The target is the UPF0235 protein HVN35_01075, from Methanobacteriaceae.

Target sequence: MNRVQSTAKGITVNIEVSPNSSKFQITGYNQWRQTLEVKIKAPPSKGKANKEIMKEFSKLTGYETEIVSGHKSRRKTLRINGITEQSFVNILKKLKIDL

Starting nanobody, numbered sequentially rather than by an antibody scheme: QVQLVESGGGLVQAGGSLRLSCAVSGRTSSIIALGWFRQAPGKEREFVATILAAIDLPLYADSVKGRFTISRDTAKNMVFLQMNSLKIEDTALYYCAVVTNTRGLNPPRAESYDYWGQGTQVTVSS

Modelled complex:
Amino acid sequence: MNRVQSTAKGITVNIEVSPNSSKFQITGYNQWRQTLEVKIKAPPSKGKANKEIMKEFSKLTGYETEIVSGHKSRRKTLRINGITEQSFVNILKKLKIDL
Amino acid sequence: QVQLVESGGGLVQAGGSLRLSCAVSGRTSSIIALGWFRQAPGKEREFVATILAAIDLPLYADSVKGRFTISRDTAKNMVFLQMNSLKIEDTALYYCAVVTNTRGLNPPRAESYDYWGQGTQVTVSS
Repeated sequence: MNRVQSTAKGITVNIEVSPNSSKFQITGYNQWRQTLEVKIKAPPSKGKANKEIMKEFSKLTGYETEIVSGHKSRRKTLRINGITEQSFVNILKKLKIDL
Repeated sequence: QVQLVESGGGLVQAGGSLRLSCAVSGRTSSIIALGWFRQAPGKEREFVATILAAIDLPLYADSVKGRFTISRDTAKNMVFLQMNSLKIEDTALYYCAVVTNTRGLNPPRAESYDYWGQGTQVTVSS
């Protein structure tokens, strides 16, 4: 998918983070920015937010997730290692999110 | 600290069916994925199926797709493998395993699984 890039090691996806929420949640996809909208529980502290994002995306997808850019920004690029684009799209569909 | 006990293995004729069960106990809240692997004599341990705990999404090896179904009963902490249309090459020791750690996580890879059962034998005869 154009909004999700296949790589030799999996996929990358752009996200936009809203901190200080009551729960971790992928809430939608912004067509203009081409980002997944993500609410997280952690405060905007760079260490805590990034740790939660990597842990929660890994748990959700079953594949190890890394932040590859935007470590100090609310807009981040994730790499999800080993997953196929089709599998990631299917996960998002199960969450009622269309890219 | 997760314990796994497989059951349901046995001898079955080709074309037949078996259902494997895995009872899971201990710290089950940390489980990320639950899977089945198999090992035939003289071969490496082979991925069969896994299910993601968060969303109950299954993933299958190509060799079993359409014939095997992984499922779970979360209330009873059970994982199942329904095996239909069994073939002689499905003969193996079948292991239940779980992932509790996100580091290097890749569910088709055995190295991602940090707790294993002792296995249950499935033998498919002609």

Every structure and binding effect described here is computed, and none is measured.

## Mutant 1: G104->Y

Each mutant is built on the template, the best design so far, initially the starting nanobody. In its CDR3, G104 makes a backbone hydrogen bond to target E64. Should G104->Y be considered a gain-of-binding mutant?

Result: No, it is predicted to lose binding. The mutant has no reliable modelled placement on the target. Glycine allows tight approaches and unusual backbone angles, and tyrosine may deny the loop either.

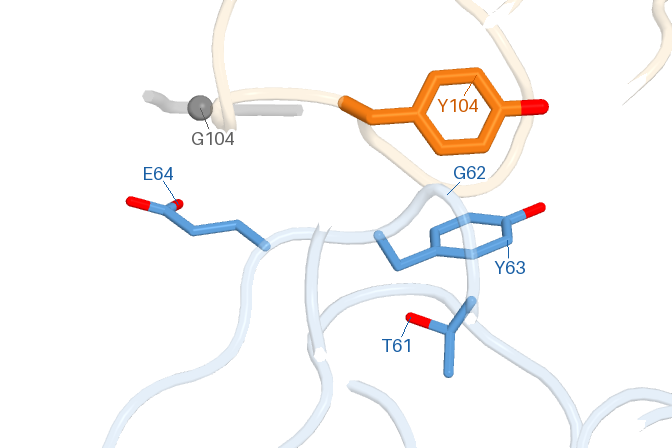
G104->Y laid onto the template's pose near target T61, G62, Y63 and E64, with the old residue gray, the new one orange and the target blue. Throughout, dashed lines are the polar contacts of just the one model drawn; only those that persist from model to model count as bonds in the text.

## Mutant 2: L52->Q

Binder L52, in CDR2, rests against target T61 and G62, where a helix gives way to a loop. Does L52->Q weaken or strengthen binding?

Result: It sharply weakens predicted binding, and no dependable complex emerges. Glutamine is close to leucine in size, but its amide needs hydrogen-bond partners, which this spot may not supply.

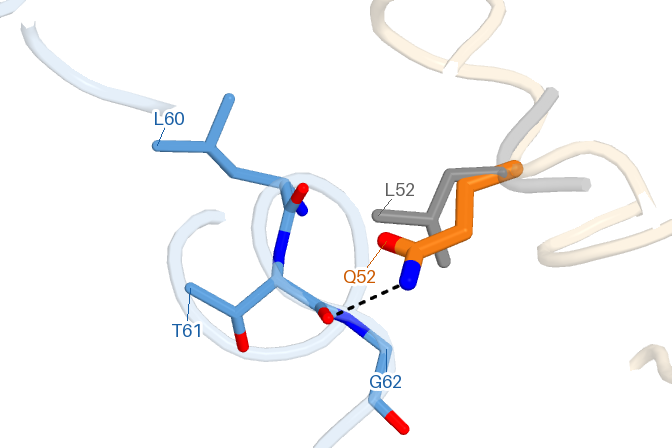
L52->Q beside target L60, T61 and G62.

## Mutant 3: L59->P

Binder L59, further along CDR2, only grazes target Y63. Is there any binding penalty from L59->P?

Result: Yes, a large predicted penalty, with the binding mode left uncertain. So faint a contact hardly explains it. Proline restricts the backbone and lacks an amide hydrogen, so it may distort the structure supporting CDR2.

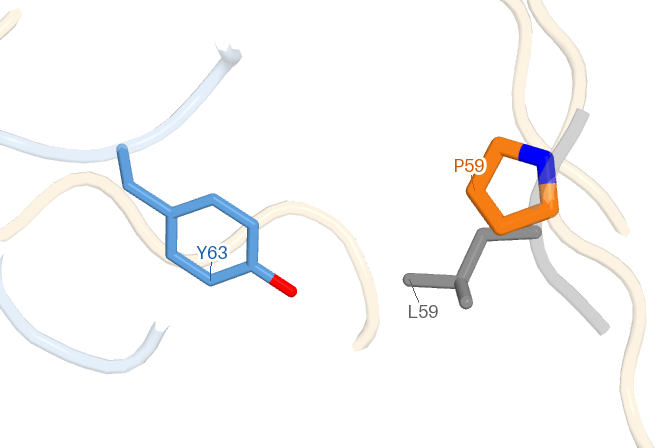
L59->P beside target Y63.

## Mutant 4: R103->K/L105->F

In CDR3, R103 just brushes target E64. L105 lies against target S58, G62, Y63 and E64, and its backbone hydrogen-bonds to that of E64. Is R103->K/L105->F an improvement over the template?

Result: No, it is a long step backward in predicted binding, with no convincing docked arrangement. Lysine preserves the charge at 103, whereas phenylalanine brings a rigid ring into a closely fitted site. Crowding at 105 is plausible, but the mutations are not tested separately.

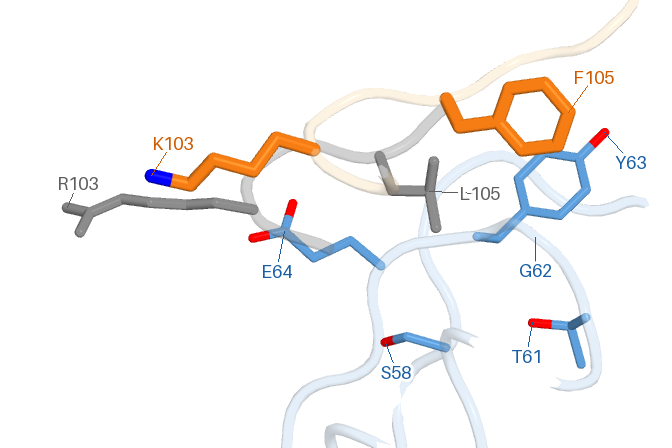
R103->K/L105->F with target S58, T61, G62, Y63 and E64.

## Mutant 5: L52->R

The template still has leucine at 52, touching target T61 and G62. Should L52->R count as a gain-of-binding mutant?

Result: No, it loses much of its predicted binding and finds no clear position on the target. Both glutamine and arginine fare badly here, suggesting that the site favors a nonpolar side chain over a polar or charged one.

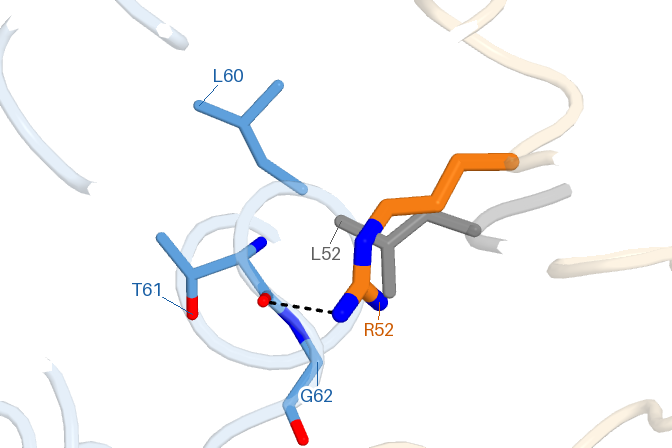
L52->R beside target L60, T61 and G62.

## Mutant 6: L105->K

Binder L105 both nestles against target S58, G62, Y63 and E64 and pairs with the E64 backbone. Does L105->K weaken or strengthen binding?

Result: Neither; predicted binding is about steady. K105 only skims target G62, Y63, E64 and N81, and the backbone hydrogen bond is gone. Meanwhile, binder L52 gains contact with target I91, and binder L57 with target N90. These CDR2 gains may offset the looser CDR3 fit. The template keeps leucine.

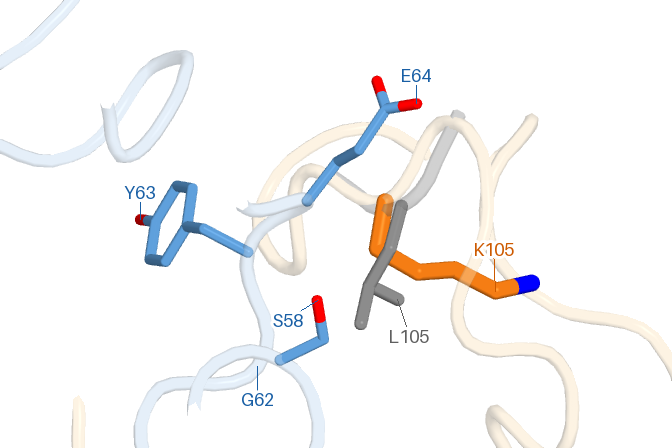
L105->K with target S58, G62, Y63 and E64.

## Mutant 7: T102->V/L105->F

In CDR3, T102 leans on S58 of the target helix, while L105 spans S58 and the G62 to E64 loop. Does T102->V/L105->F carry any binding penalty?

Result: Yes, a heavy predicted penalty, and the complex cannot be modelled with confidence. Valine keeps threonine's shape but drops its hydroxyl, which could matter. Still, phenylalanine at 105 is shared with mutant 4, making it the likelier cause, though an unproven one.

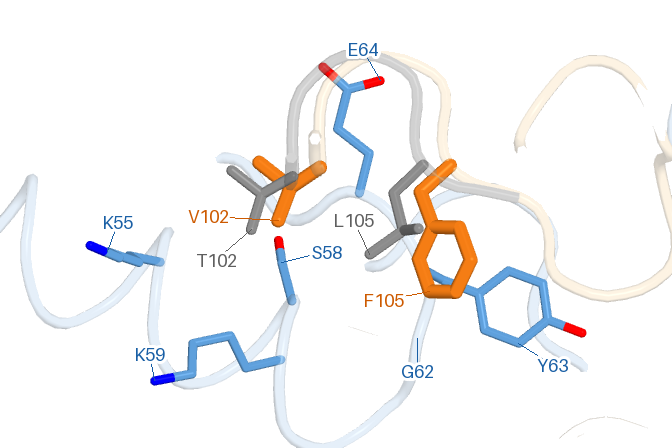
T102->V/L105->F with target K55, S58, K59, G62, Y63 and E64.

## Mutant 8: L57->I

Binder L57, in CDR2, sits against I91 on a second target helix. Does L57->I improve on the template?

Result: No, its predicted binding is on par. I57 retains the contact with target I91 and also reaches target K94. The two isomers are similarly hydrophobic and probably cover this patch about equally well. Leucine stays in the template.

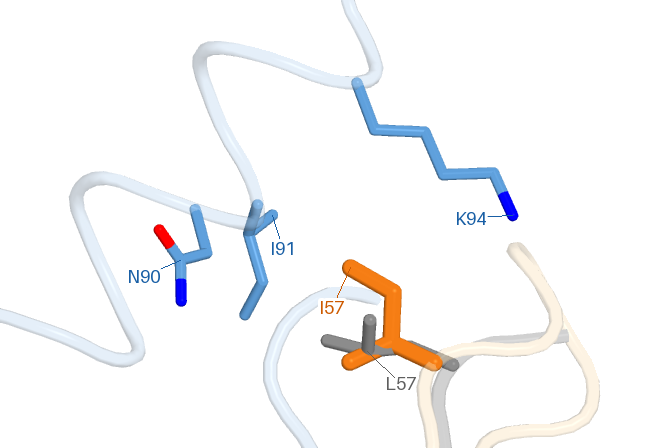
L57->I beside target N90, I91 and K94.

## Mutant 9: P108->G

In CDR3, the ring of P108 lies against target Y63. Should P108->G be considered a gain-of-binding mutant?

Result: Yes, it makes a large predicted gain and becomes the template. G108 has no consistent contact with the target, so the contacts do not explain the gain. Replacing rigid proline with flexible glycine may let the neighboring CDR3 residues settle with less strain.

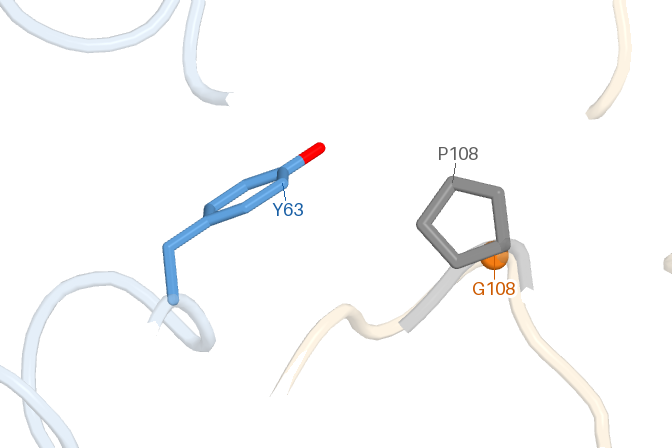
P108->G beside target Y63.

## Mutant 10: A54->R/L105->V

In CDR2, A54 makes only glancing contact with target K59 and L60. In CDR3, L105 still touches target S58, G62, Y63 and E64 and bonds to the E64 backbone. Does A54->R/L105->V weaken or strengthen binding?

Result: It strengthens predicted binding, and both mutations join P108->G in the template. R54 forms a salt bridge with target E56, although it also approaches the like charge of target K59. V105 gives up S58 but keeps the other contacts and the backbone bond, and binder L52 now reaches target I91. The new charge pair, the compact valine or both could be responsible.

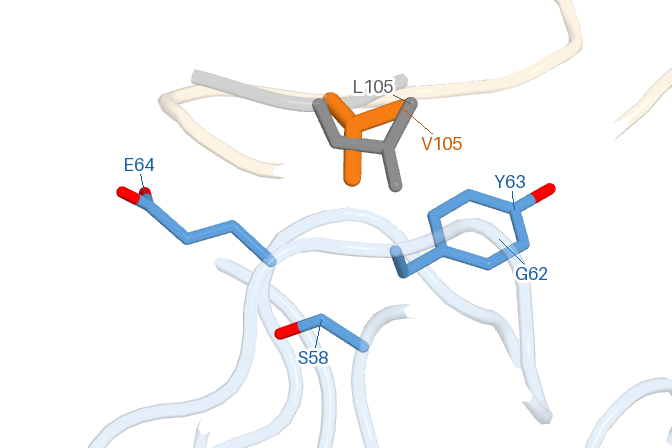
The L105->V mutation with target S58, G62, Y63 and E64.

## Mutant 11: I32->E/N106->F

Binder I32, in CDR1, rests on target K59, and N106, in CDR3, rests on target Y63. Is there a binding penalty from I32->E/N106->F?

Result: Yes, a severe predicted penalty, leaving no trustworthy pose. Glutamate might seem a natural partner for lysine, but isoleucine may be serving to cover the lysine's hydrocarbon stem. Phenylalanine may also be too bulky beside Y63. Either mutation could account for the loss.

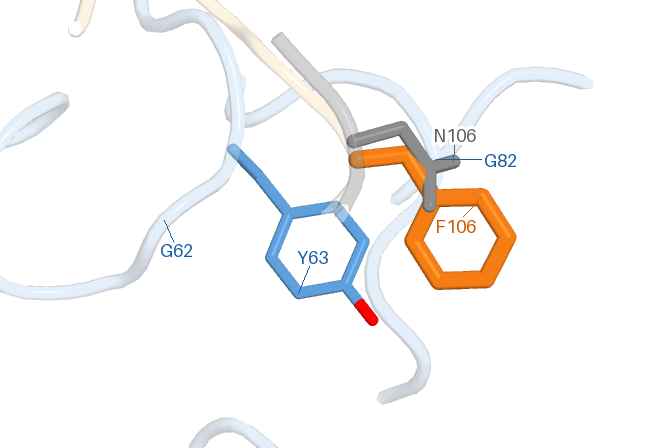
N106->F laid onto the template's pose near target G62, Y63 and G82.

## Mutant 12: P107->Y

In CDR3, P107 fits against target G62 and Y63. Is P107->Y an improvement over the template?

Result: No, it is predicted to be a major step backward. Y107 keeps both contacts and even adds a hydrogen bond between its backbone and that of target G62. However, binder L52 and L57 both lose touch with target I91. The aromatic ring may shift the nanobody enough to lift CDR2 from that hydrophobic patch.

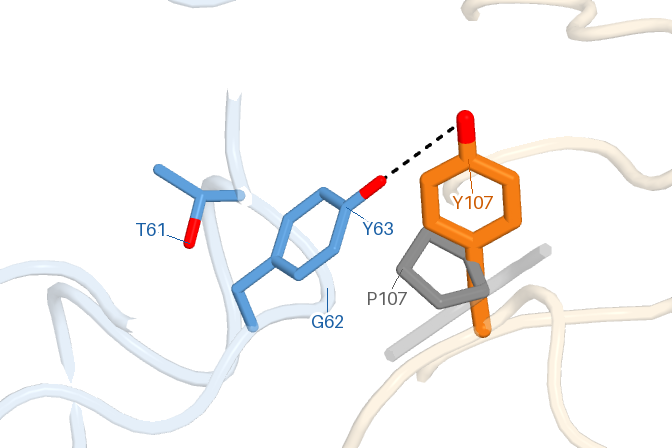
P107->Y with target T61, G62 and Y63.

## Mutant 13: V105->Y

The template's V105 sits against target G62, Y63 and E64, bonded backbone to backbone with E64. Should V105->Y be considered a gain-of-binding mutant?

Result: No, predicted binding falls steeply, and the mutant cannot be placed reliably. With no partner mutation involved, this strengthens the suspicion raised by phenylalanine: an aromatic ring at 105 probably keeps the two backbones apart.

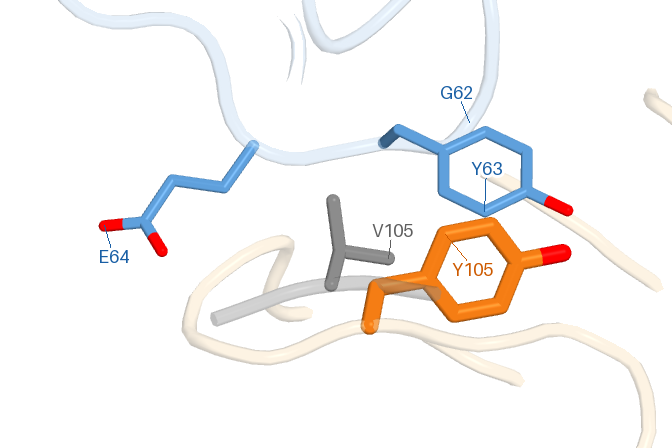
V105->Y with target G62, Y63 and E64.

## Mutant 14: V105->W

Valine remains at binder position 105, close against the target's G62 to E64 loop. Does V105->W weaken or strengthen binding?

Result: It greatly weakens predicted binding, again without a credible complex. Leucine, valine and flexible lysine are all accommodated here, whereas every mutant with an aromatic residue at 105 fares badly. Rigid bulk seems to be the obstacle.

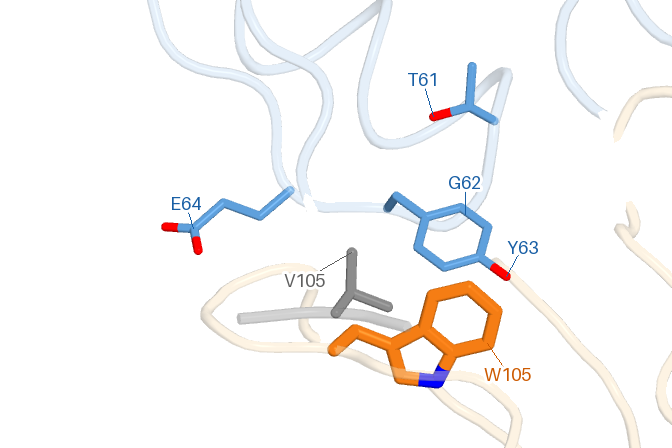
V105->W with target T61, G62, Y63 and E64.

## Mutant 15: P107->R

Binder P107 still contacts target G62 and Y63. Is there any binding penalty from P107->R?

Result: None; it brings a predicted bonus and enters the template. R107 keeps those contacts and hydrogen-bonds to the G62 backbone through its own, while binder L57 gains target N90. Tyrosine makes the same bond, so that alone cannot explain the gain. Arginine's flexible chain may allow the bond without dislodging CDR2.

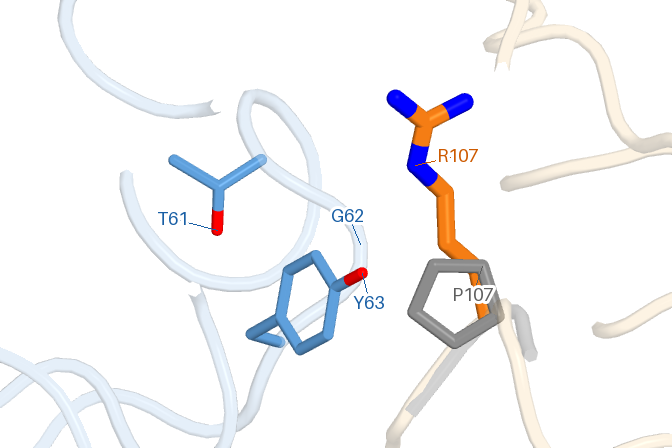
P107->R with target T61, G62 and Y63.

## Mutant 16: R107->F

Binder R107 now lies against target G62 and Y63 and pairs with the G62 backbone. Does R107->F improve on the template?

Result: No, it is a large step backward in predicted binding, with no well-defined pose. Phenylalanine echoes tyrosine, suggesting that a broad aromatic ring fits poorly here, even with target Y63 nearby as a possible stacking partner.

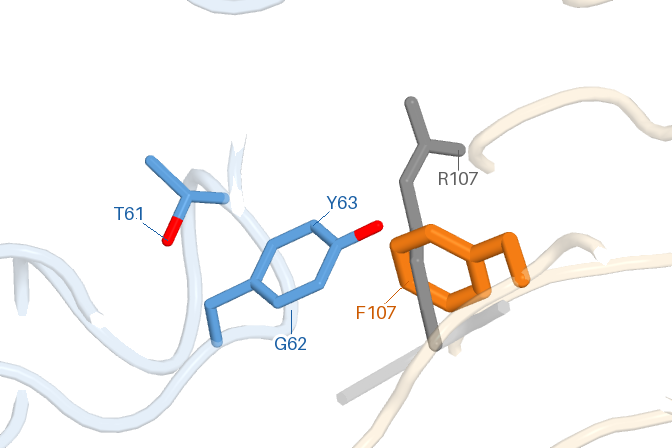
R107->F with target T61, G62 and Y63.

## What this target wants from a binder

The best design is mutant 15, carrying A54->R/L105->V/P107->R/P108->G. Its interface is modelled confidently, and its predicted binding is far better than the starting nanobody's.

Final sequence: QVQLVESGGGLVQAGGSLRLSCAVSGRTSSIIALGWFRQAPGKEREFVATILARIDLPLYADSVKGRFTISRDTAKNMVFLQMNSLKIEDTALYYCAVVTNTRGVNRGRAESYDYWGQGTQVTVSS

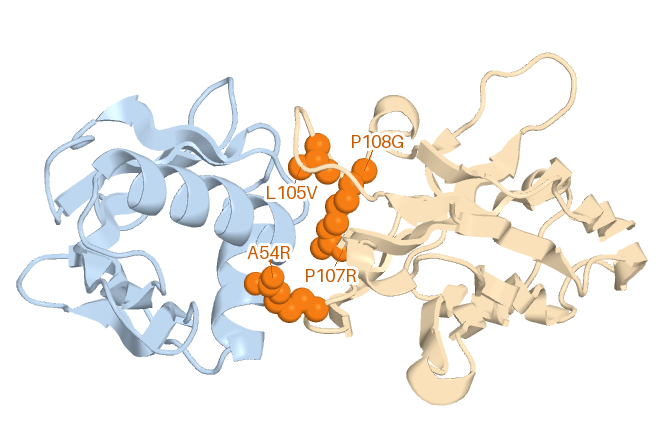
The final complex, with the target pale blue, the binder pale orange and the side chains that differ from the start as orange spheres.

The predictions favor a CDR3 that lies close along the target's G62 to E64 loop, with backbone hydrogen bonds from binder 104 and 105 to E64 and from 107 to G62. That means glycine at 104, a modest aliphatic residue such as valine at 105, flexible arginine at 107 and glycine rather than proline at 108. Binder N106 adds contact with target Y63.

On the target helices, the predictions favor mostly nonpolar side chains. Binder L52, I55 and L57 together cover target L60, T61, N90, I91 and K94, and isoleucine serves about as well at 57. Binder I32 and T102 meet target K59, with T102 also touching S58. Binder R54 offers a salt bridge to target E56, though its benefit is seen only alongside V105.

In the binder, the predictions argue against aromatic rings at 104, 105 and 107, polar or charged residues at 52, and proline at 59. Close backbone fit appears to matter more to this target than added bulk.